Interviewer: The target is an ArsR family transcriptional regulator from Micrococcaceae: MPKKVRPVDPEWSQDLDAALVAYGTAVRMQILRHLRIKGPSMRYQIAESTGISQSVLVQSLGKLESVGVIEANLPASERSTRALTYSLNRPRAEHLLRLVQKYVHGRGEMPPVPQGQAEIPK

The starting binder is an antibody Fv, numbered sequentially along each chain: VH: EVQLVQSGPEVKKPGASIKVSCRASGYTDGYFDLTWVRQAPGQGLEWMGWIYLKPGVSNSAQKFQGRVTMTTDTSTSTAYMEVRSLRSDDTAVYYCARNDYYESPDDWKSYWGQGTLVTVSS VL: DIVMTQSPLSLPVTLGQPASISCRSSRGLELDDDVDILNWFQQRPGQSPRRLIHNANKRDSGVPDRFSGSGSRTDFTLKISRVEAEDVGVYYCMQDIQQPYTFGQGTKVEIK

The predicted pose of the binder on its target:
Amino acid sequence: MPKKVRPVDPEWSQDLDAALVAYGTAVRMQILRHLRIKGPSMRYQIAESTGISQSVLVQSLGKLESVGVIEANLPASERSTRALTYSLNRPRAEHLLRLVQKYVHGRGEMPPVPQGQAEIPK
Amino acid sequence: EVQLVQSGPEVKKPGASIKVSCRASGYTDGYFDLTWVRQAPGQGLEWMGWIYLKPGVSNSAQKFQGRVTMTTDTSTSTAYMEVRSLRSDDTAVYYCARNDYYESPDDWKSYWGQGTLVTVSS
Amino acid sequence: DIVMTQSPLSLPVTLGQPASISCRSSRGLELDDDVDILNWFQQRPGQSPRRLIHNANKRDSGVPDRFSGSGSRTDFTLKISRVEAEDVGVYYCMQDIQQPYTFGQGTKVEIK
């Protein structure tokens, strides 16, 4: 979170705070990218791929899980006894990213999406 | 209870190799990293690298790449660190450690082996 | 490499009195606006180190509450509110935000 106080904005939703957690640092974006490309992973696999330290990774994975953009394969009570893997929650991650886009574009309207954009491919 | 028990002290000549062992007991699984740190006599601490006990994936500090090898034996829950081409300035106490990074921040603990003194002398 | 500089290097203390150790890093250790990746370790004479503090100000489990950490970015402090005889030893700050992970030079705490 930036230390500078900003005015309250009625268009700022709780999910925009979640989006800043998910996408607001290079480290968390690198973790999300790893999970998108490599699929479900253990912490050491993320560390090996990204070069992120173990201490940073534990804290960043906790923050990402707290906003629902990643999921663990075990409930907290079982994590000390089995292999723990993390996977990307793609619908949640994409939702948050779209909210950022909509907020930044604000009242400066985006072009309408043509009807049938999701039609059966050509 | 987690315990780390290391191999005993050794005296080596320059150019020789040393393999320090660190046996872990009391762990709930093998999917955690062990850190290797050394301390020259009368000096501070120097990080050497980490290894996951299972499956033996490791990363060493660039200073030691080329002459340090980290391995594991999962059947005995033992991590090994080998230092080749020993020099007199490799004289140090070598520690293995587990600095737990539980997802609950109130449960963070560190566990250290007793240290292994390696003396390199002509 | 991130250089960690401790001050003082030798700290004679009186039992029951507070003690304070400073650590400065050559670059910021902030992960984001509210977490600094800074650890404090204690090494009693003849013993292995143990971690006291993680994230600059969070005590590890089982660490007495007379130990506290503070600071942010590049300037950090470990405080002992009331020094006890068992607090004799060498204290190290350490960053593990960026490899190679590096320690300060150590601060030797002795009872005067």

Where do they meet?

Designer: On a largely helical surface. The heavy chain covers the target's Arg43, Tyr44 and the loop around Thr81. The light chain meets target Ser53 and Val56 and sets aspartates against Arg28 and Lys63. All structures and binding effects here are computed predictions, not measurements.

Interviewer: What does heavy-chain Thr28→Ser, in CDR-H1, do?

Designer: It is predicted to be neutral. Threonine only grazes target Thr81, and serine grazes Ser80 and Thr81, so the missing methyl group seems to matter little. The starting design stays.

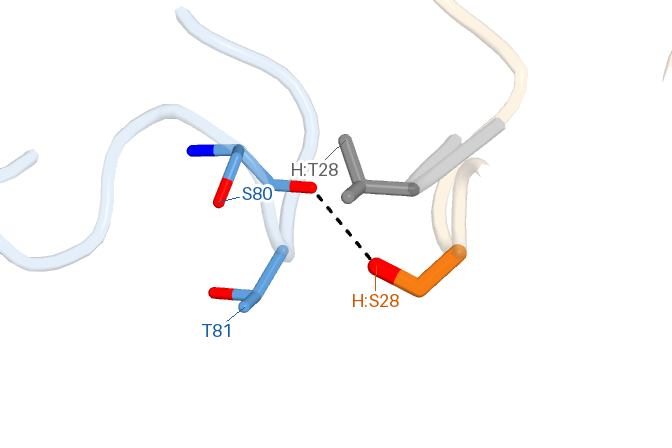
Heavy-chain Thr28→Ser beside target Ser80 and Thr81, with the old side chain gray, the new one orange and target residues blue. Here and below, any dashes link polar atoms that lie close in one sampled model; the text counts only contacts that most of the models share.

Interviewer: And heavy-chain Tyr31→Val in CDR-H1, with light-chain Val35→Gln in CDR-L1?

Designer: The pair ranks about the same and is not kept. Tyrosine rests on target Met42 and Ala83, valine on Arg82 and Ala83. Glutamine turns a slight touch on target Gln59 into a hydrogen bond, but light-chain Asp34 loses its salt bridge to Lys63. These changes may offset each other.

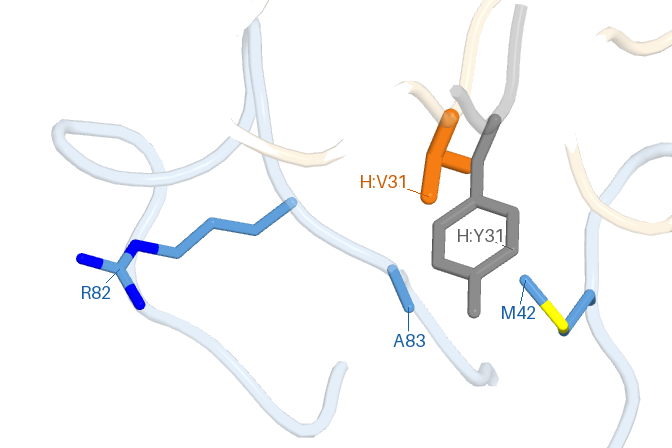
Heavy-chain Tyr31→Val with target Met42, Arg82 and Ala83.

Interviewer: What about heavy-chain Tyr52→Thr, in CDR-H2?

Designer: Predicted binding holds steady, so tyrosine stays. The smaller threonine still lies against target Tyr44, and heavy-chain Asp33 gains a hydrogen bond to Gln54 without evident benefit.

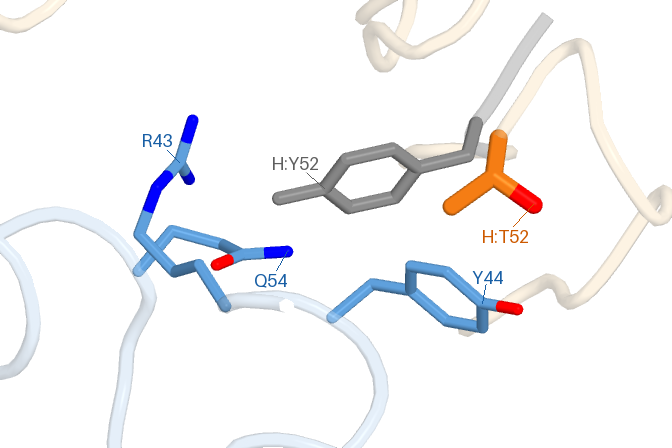
Heavy-chain Tyr52→Thr with target Arg43, Tyr44 and Gln54.

Interviewer: And heavy-chain Tyr52→Phe?

Designer: The modelled interaction gets stronger, making this the best design so far. Phenylalanine contacts target Arg43 and Gln54 as well as Tyr44. A ring without a hydroxyl may settle among them more fully than either tyrosine or the short threonine. In the light chain, Asp33 takes over the salt bridge to target Arg28 from Asp32, and Asp34 meets Lys3.

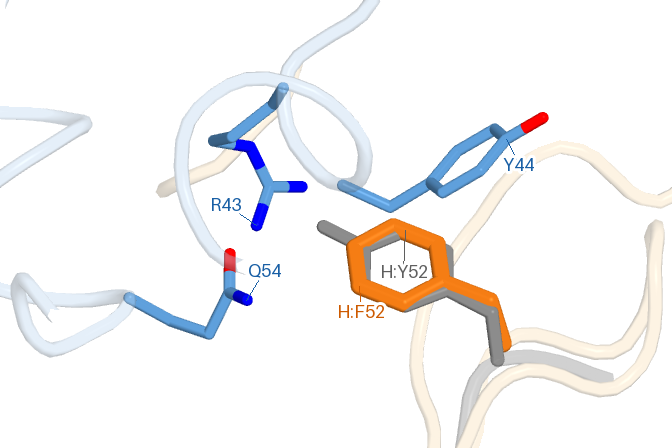
Heavy-chain Tyr52→Phe with target Arg43, Tyr44 and Gln54.

Interviewer: How does heavy-chain Trp108→Glu, in CDR-H3, fare?

Designer: It ranks about the same and is set aside. Tryptophan covers target Val58 and Gln59, while glutamate finds no steady partner. Heavy-chain Glu103 gains contact with target Leu84, but light-chain Asp33 loses its salt bridges to Arg28 and Lys63. The contacts don't explain why these losses cost so little.

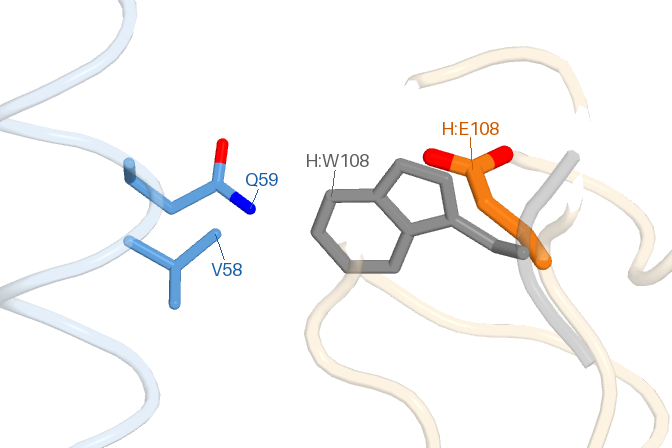
Heavy-chain Trp108→Glu with target Val58 and Gln59.

Interviewer: Take light-chain Val35→Thr in CDR-L1 together with light-chain Asn57→Tyr in CDR-L2.

Designer: That is a predicted gain, and both are carried forward. Threonine, like valine, only brushes target Gln59 and Lys63, though its hydroxyl may suit those polar neighbours. Tyrosine reaches target Met1, where asparagine has no stable contact. The salt bridges to Arg28 and Lys63 pass from light-chain Asp33 to Asp32. This variant cannot tell us which substitution helps.

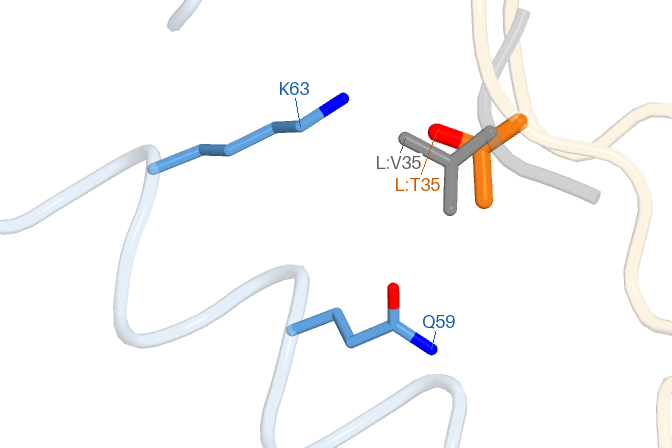
Light-chain Val35→Thr with target Gln59 and Lys63.

Interviewer: What happens with heavy-chain Asp33→Gln, in CDR-H1?

Designer: It is predicted to impair binding, so aspartate stays. The salt bridge to target Arg43 disappears, and the uncharged glutamine lies against Gln54, which heavy-chain Phe52 no longer contacts. Polarity alone apparently cannot replace the charge.

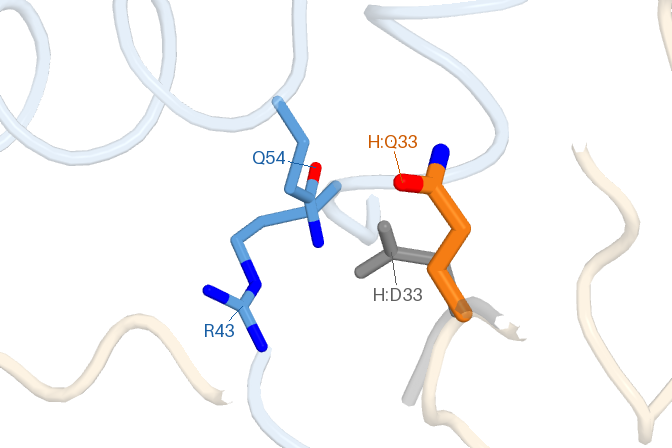
Heavy-chain Asp33→Gln with target Arg43 and Gln54.

Interviewer: And its neighbour, heavy-chain Phe32→Leu?

Designer: The ranking is essentially unchanged. Neither side chain holds a contact with the target, which probably explains why one hydrophobic residue serves as well as the other. Phenylalanine remains.

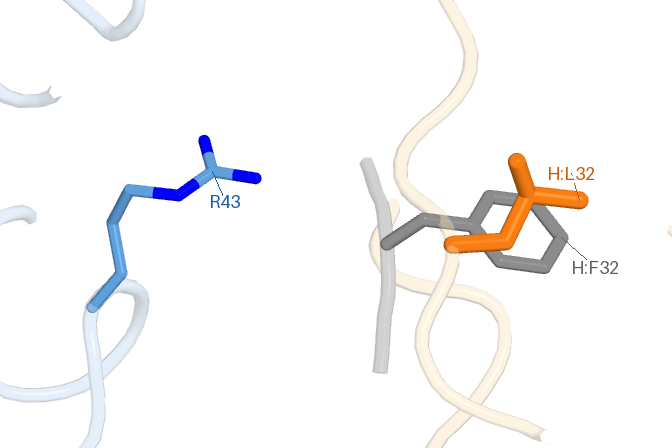
Heavy-chain Phe32→Leu with target Arg43.

Interviewer: What about light-chain Asp34→Thr, in CDR-L1?

Designer: There is no predicted gain or loss, and it is not adopted. In the best design so far, this aspartate only skims target Met1 and Pro2, and threonine skims Pro2 and Lys63. There seems to be little to lose by removing the charge in this setting.

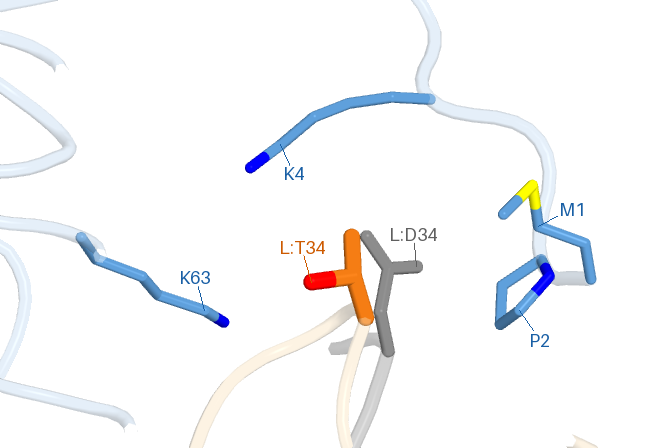
Light-chain Asp34→Thr with target Met1, Pro2, Lys4 and Lys63.

Interviewer: And light-chain Ile97→Gly, in CDR-L3?

Designer: It is predicted to be neutral, so isoleucine stays. Its side chain makes only glancing contact with target Ser53 and Val56. Glycine forms a backbone hydrogen bond to Ser53, perhaps making up for that small loss.

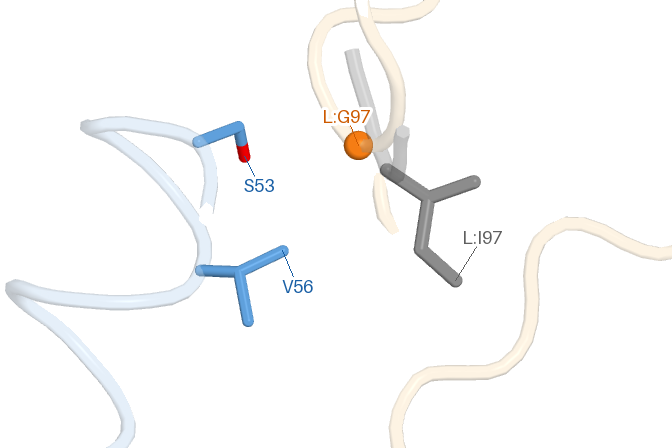
Light-chain Ile97→Gly with target Ser53 and Val56.

Interviewer: How do heavy-chain Phe52→Tyr and Pro55→Gly, both in CDR-H2, do together?

Designer: The modelled interaction gets weaker, and both are dropped. Tyrosine keeps target Tyr44 but loses Arg43 and Gln54, while glycine gives up proline's contact with Tyr44 and may loosen the loop. A new salt bridge from light-chain Asp34 to target Lys63 doesn't compensate. The earlier comparison of the two rings implicates the tyrosine, but glycine's share is unknown.

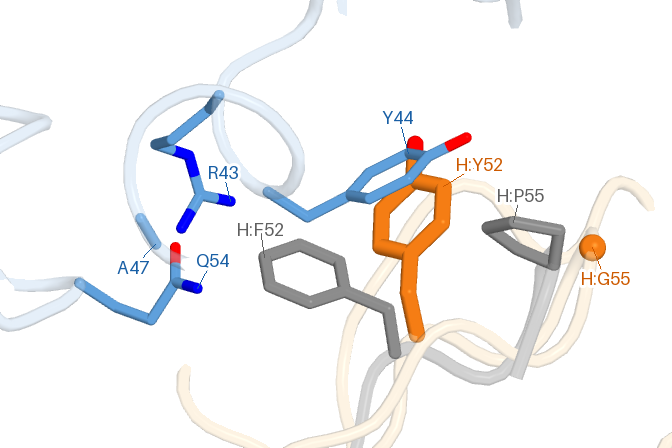
Heavy-chain Phe52→Tyr and Pro55→Gly with target Arg43, Tyr44, Ala47 and Gln54.

Interviewer: What does light-chain Tyr57→Ile do in CDR-L2?

Designer: This variant ranks level with the best design so far, which keeps its tyrosine. Isoleucine loses the contact with target Met1, suggesting that this contact is dispensable and is not enough to explain the earlier paired gain.

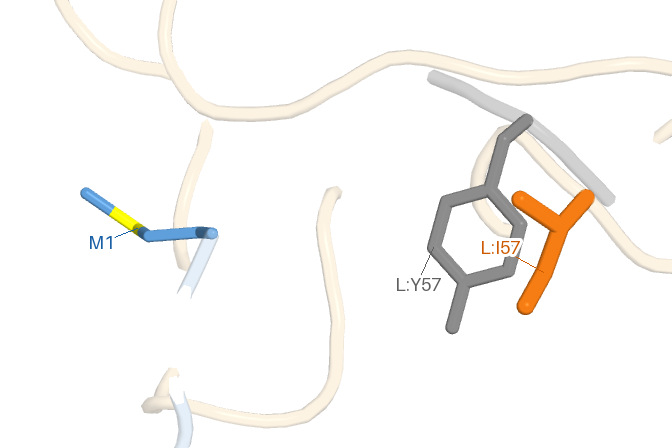
Light-chain Tyr57→Ile with target Met1.

Interviewer: Back in CDR-H1, what about heavy-chain Asp33→Phe?

Designer: That is a predicted loss, and it is discarded. The ring lies against target Gln54 but cannot form aspartate's salt bridge with Arg43. Light-chain Asp34 pairs with target Lys63, which is evidently not enough in exchange.

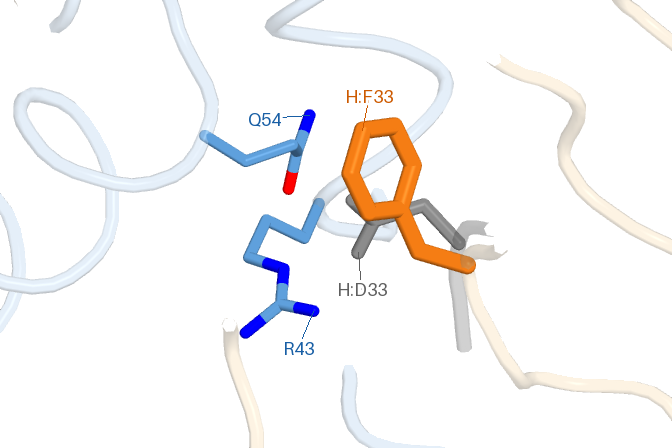
Heavy-chain Asp33→Phe with target Arg43 and Gln54.

Interviewer: And heavy-chain Asp33→Met?

Designer: It ranks worse, so aspartate is retained. Methionine also trades the Arg43 salt bridge for contact with target Gln54, while heavy-chain Trp108 gains contact with Val58. Polar, aromatic and flexible hydrophobic replacements all fall short, pointing to the negative charge as what this position needs.

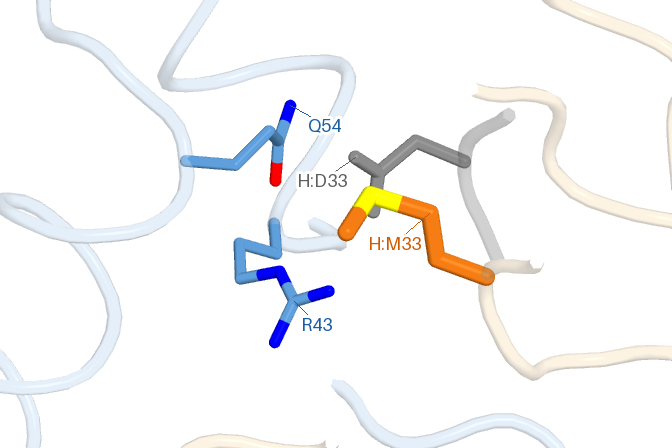
Heavy-chain Asp33→Met with target Arg43 and Gln54.

Interviewer: Consider heavy-chain Trp50→Gly, at CDR-H2, with heavy-chain Trp108→Phe in CDR-H3.

Designer: The pair is predicted to be deleterious and is not kept. Trp50 lightly touches target Gln54 and Trp108 rests on Gln59, but neither replacement holds a contact. The binder shifts on the target, and heavy-chain Val57 loses Glu48. Since position 108 tolerates glutamate in an earlier variant, I suspect Trp50's bulk supports the binding surface, though that substitution is never tested alone.

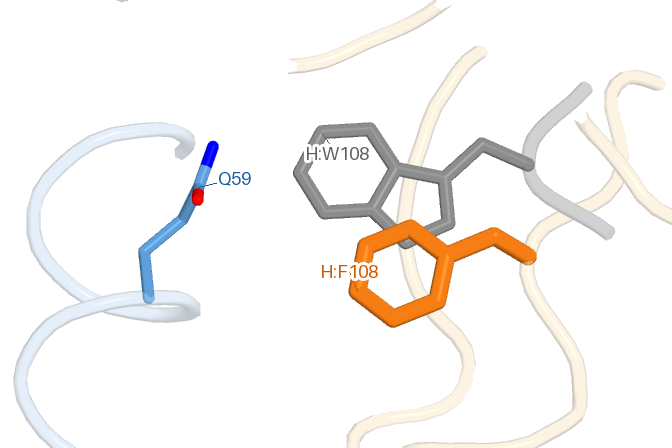
Heavy-chain Trp108→Phe with target Gln59.

Interviewer: What about light-chain Asp96→Ala, in CDR-L3?

Designer: Modelled binding is about the same, and aspartate stays. Alanine loses the hydrogen bond to target Ser55 but keeps the backbone one to Ser53. Neighbours may compensate: light-chain Gln99 meets Ser53, and light-chain Tyr101 hydrogen-bonds to the backbone of Ser55.

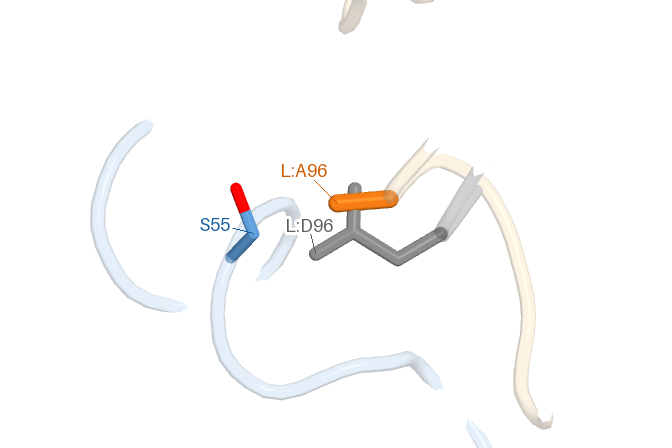
Light-chain Asp96→Ala with target Ser55.

Interviewer: And heavy-chain Tyr102→Gly, in CDR-H3?

Designer: It is predicted to improve binding and is kept. Neither residue contacts the target steadily, and the new salt bridge between light-chain Asp34 and target Lys3 lies elsewhere. Glycine might let the loop settle differently, but the contacts offer no direct explanation.

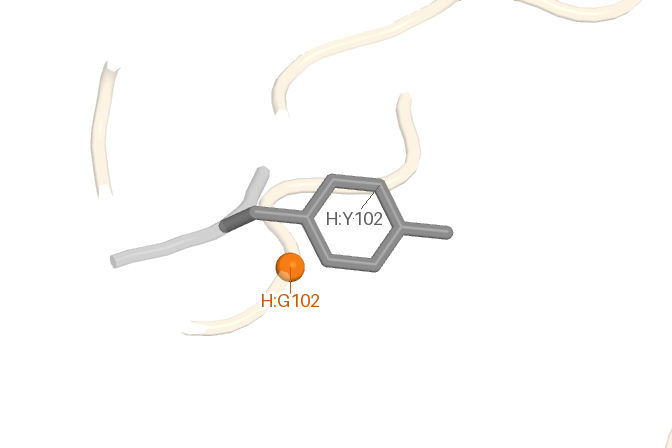
Heavy-chain Tyr102→Gly, with no target residue close enough to be drawn.

Interviewer: Which design comes out best overall?

Designer: The one combining heavy-chain Tyr52→Phe and Tyr102→Gly with light-chain Val35→Thr and Asn57→Tyr. It ranks far better than the start, with moderate confidence in its predicted interface. Its sequence is: VH: EVQLVQSGPEVKKPGASIKVSCRASGYTDGYFDLTWVRQAPGQGLEWMGWIFLKPGVSNSAQKFQGRVTMTTDTSTSTAYMEVRSLRSDDTAVYYCARNDYGESPDDWKSYWGQGTLVTVSS VL: DIVMTQSPLSLPVTLGQPASISCRSSRGLELDDDTDILNWFQQRPGQSPRRLIHNAYKRDSGVPDRFSGSGSRTDFTLKISRVEAEDVGVYYCMQDIQQPYTFGQGTKVEIK

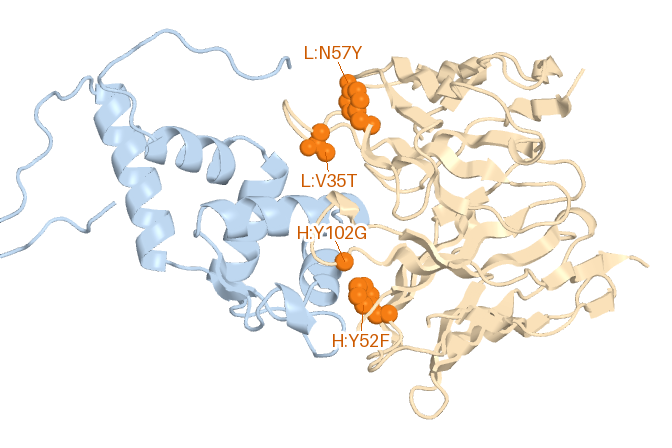
The final complex, with the target pale blue, the binder pale orange and side chains that differ from the start as orange spheres.

Interviewer: So what does this target want from a binder?

Designer: Most clearly, the predictions favor a negative charge at heavy-chain 33, facing target Arg43, and phenylalanine at heavy-chain 52, against Arg43, Tyr44 and Gln54. Around them, heavy-chain Trp50 covers target Ala47 and Gln54, while heavy-chain Pro55 and Val57 add nonpolar contact with Tyr44. Glycine is favored over tyrosine at heavy-chain 102, probably for indirect reasons.

The light chain supplies polar partners in the final model: Asp32 for target Arg28 and Lys63, Asp34 for Lys3, Thr35 for a hydrogen bond to Lys63, and Asn55 for one to Gln59. Its salt bridges move between variants, so an acidic CDR-L1 may matter more than any single pairing. Heavy-chain 28 and 32 and light-chain 57, 96 and 97 tolerate the substitutions tried.

The predictions argue against removing the charge at heavy-chain 33, restoring tyrosine at 52 alongside glycine at 55, or shrinking the tryptophans at 50 and 108 together.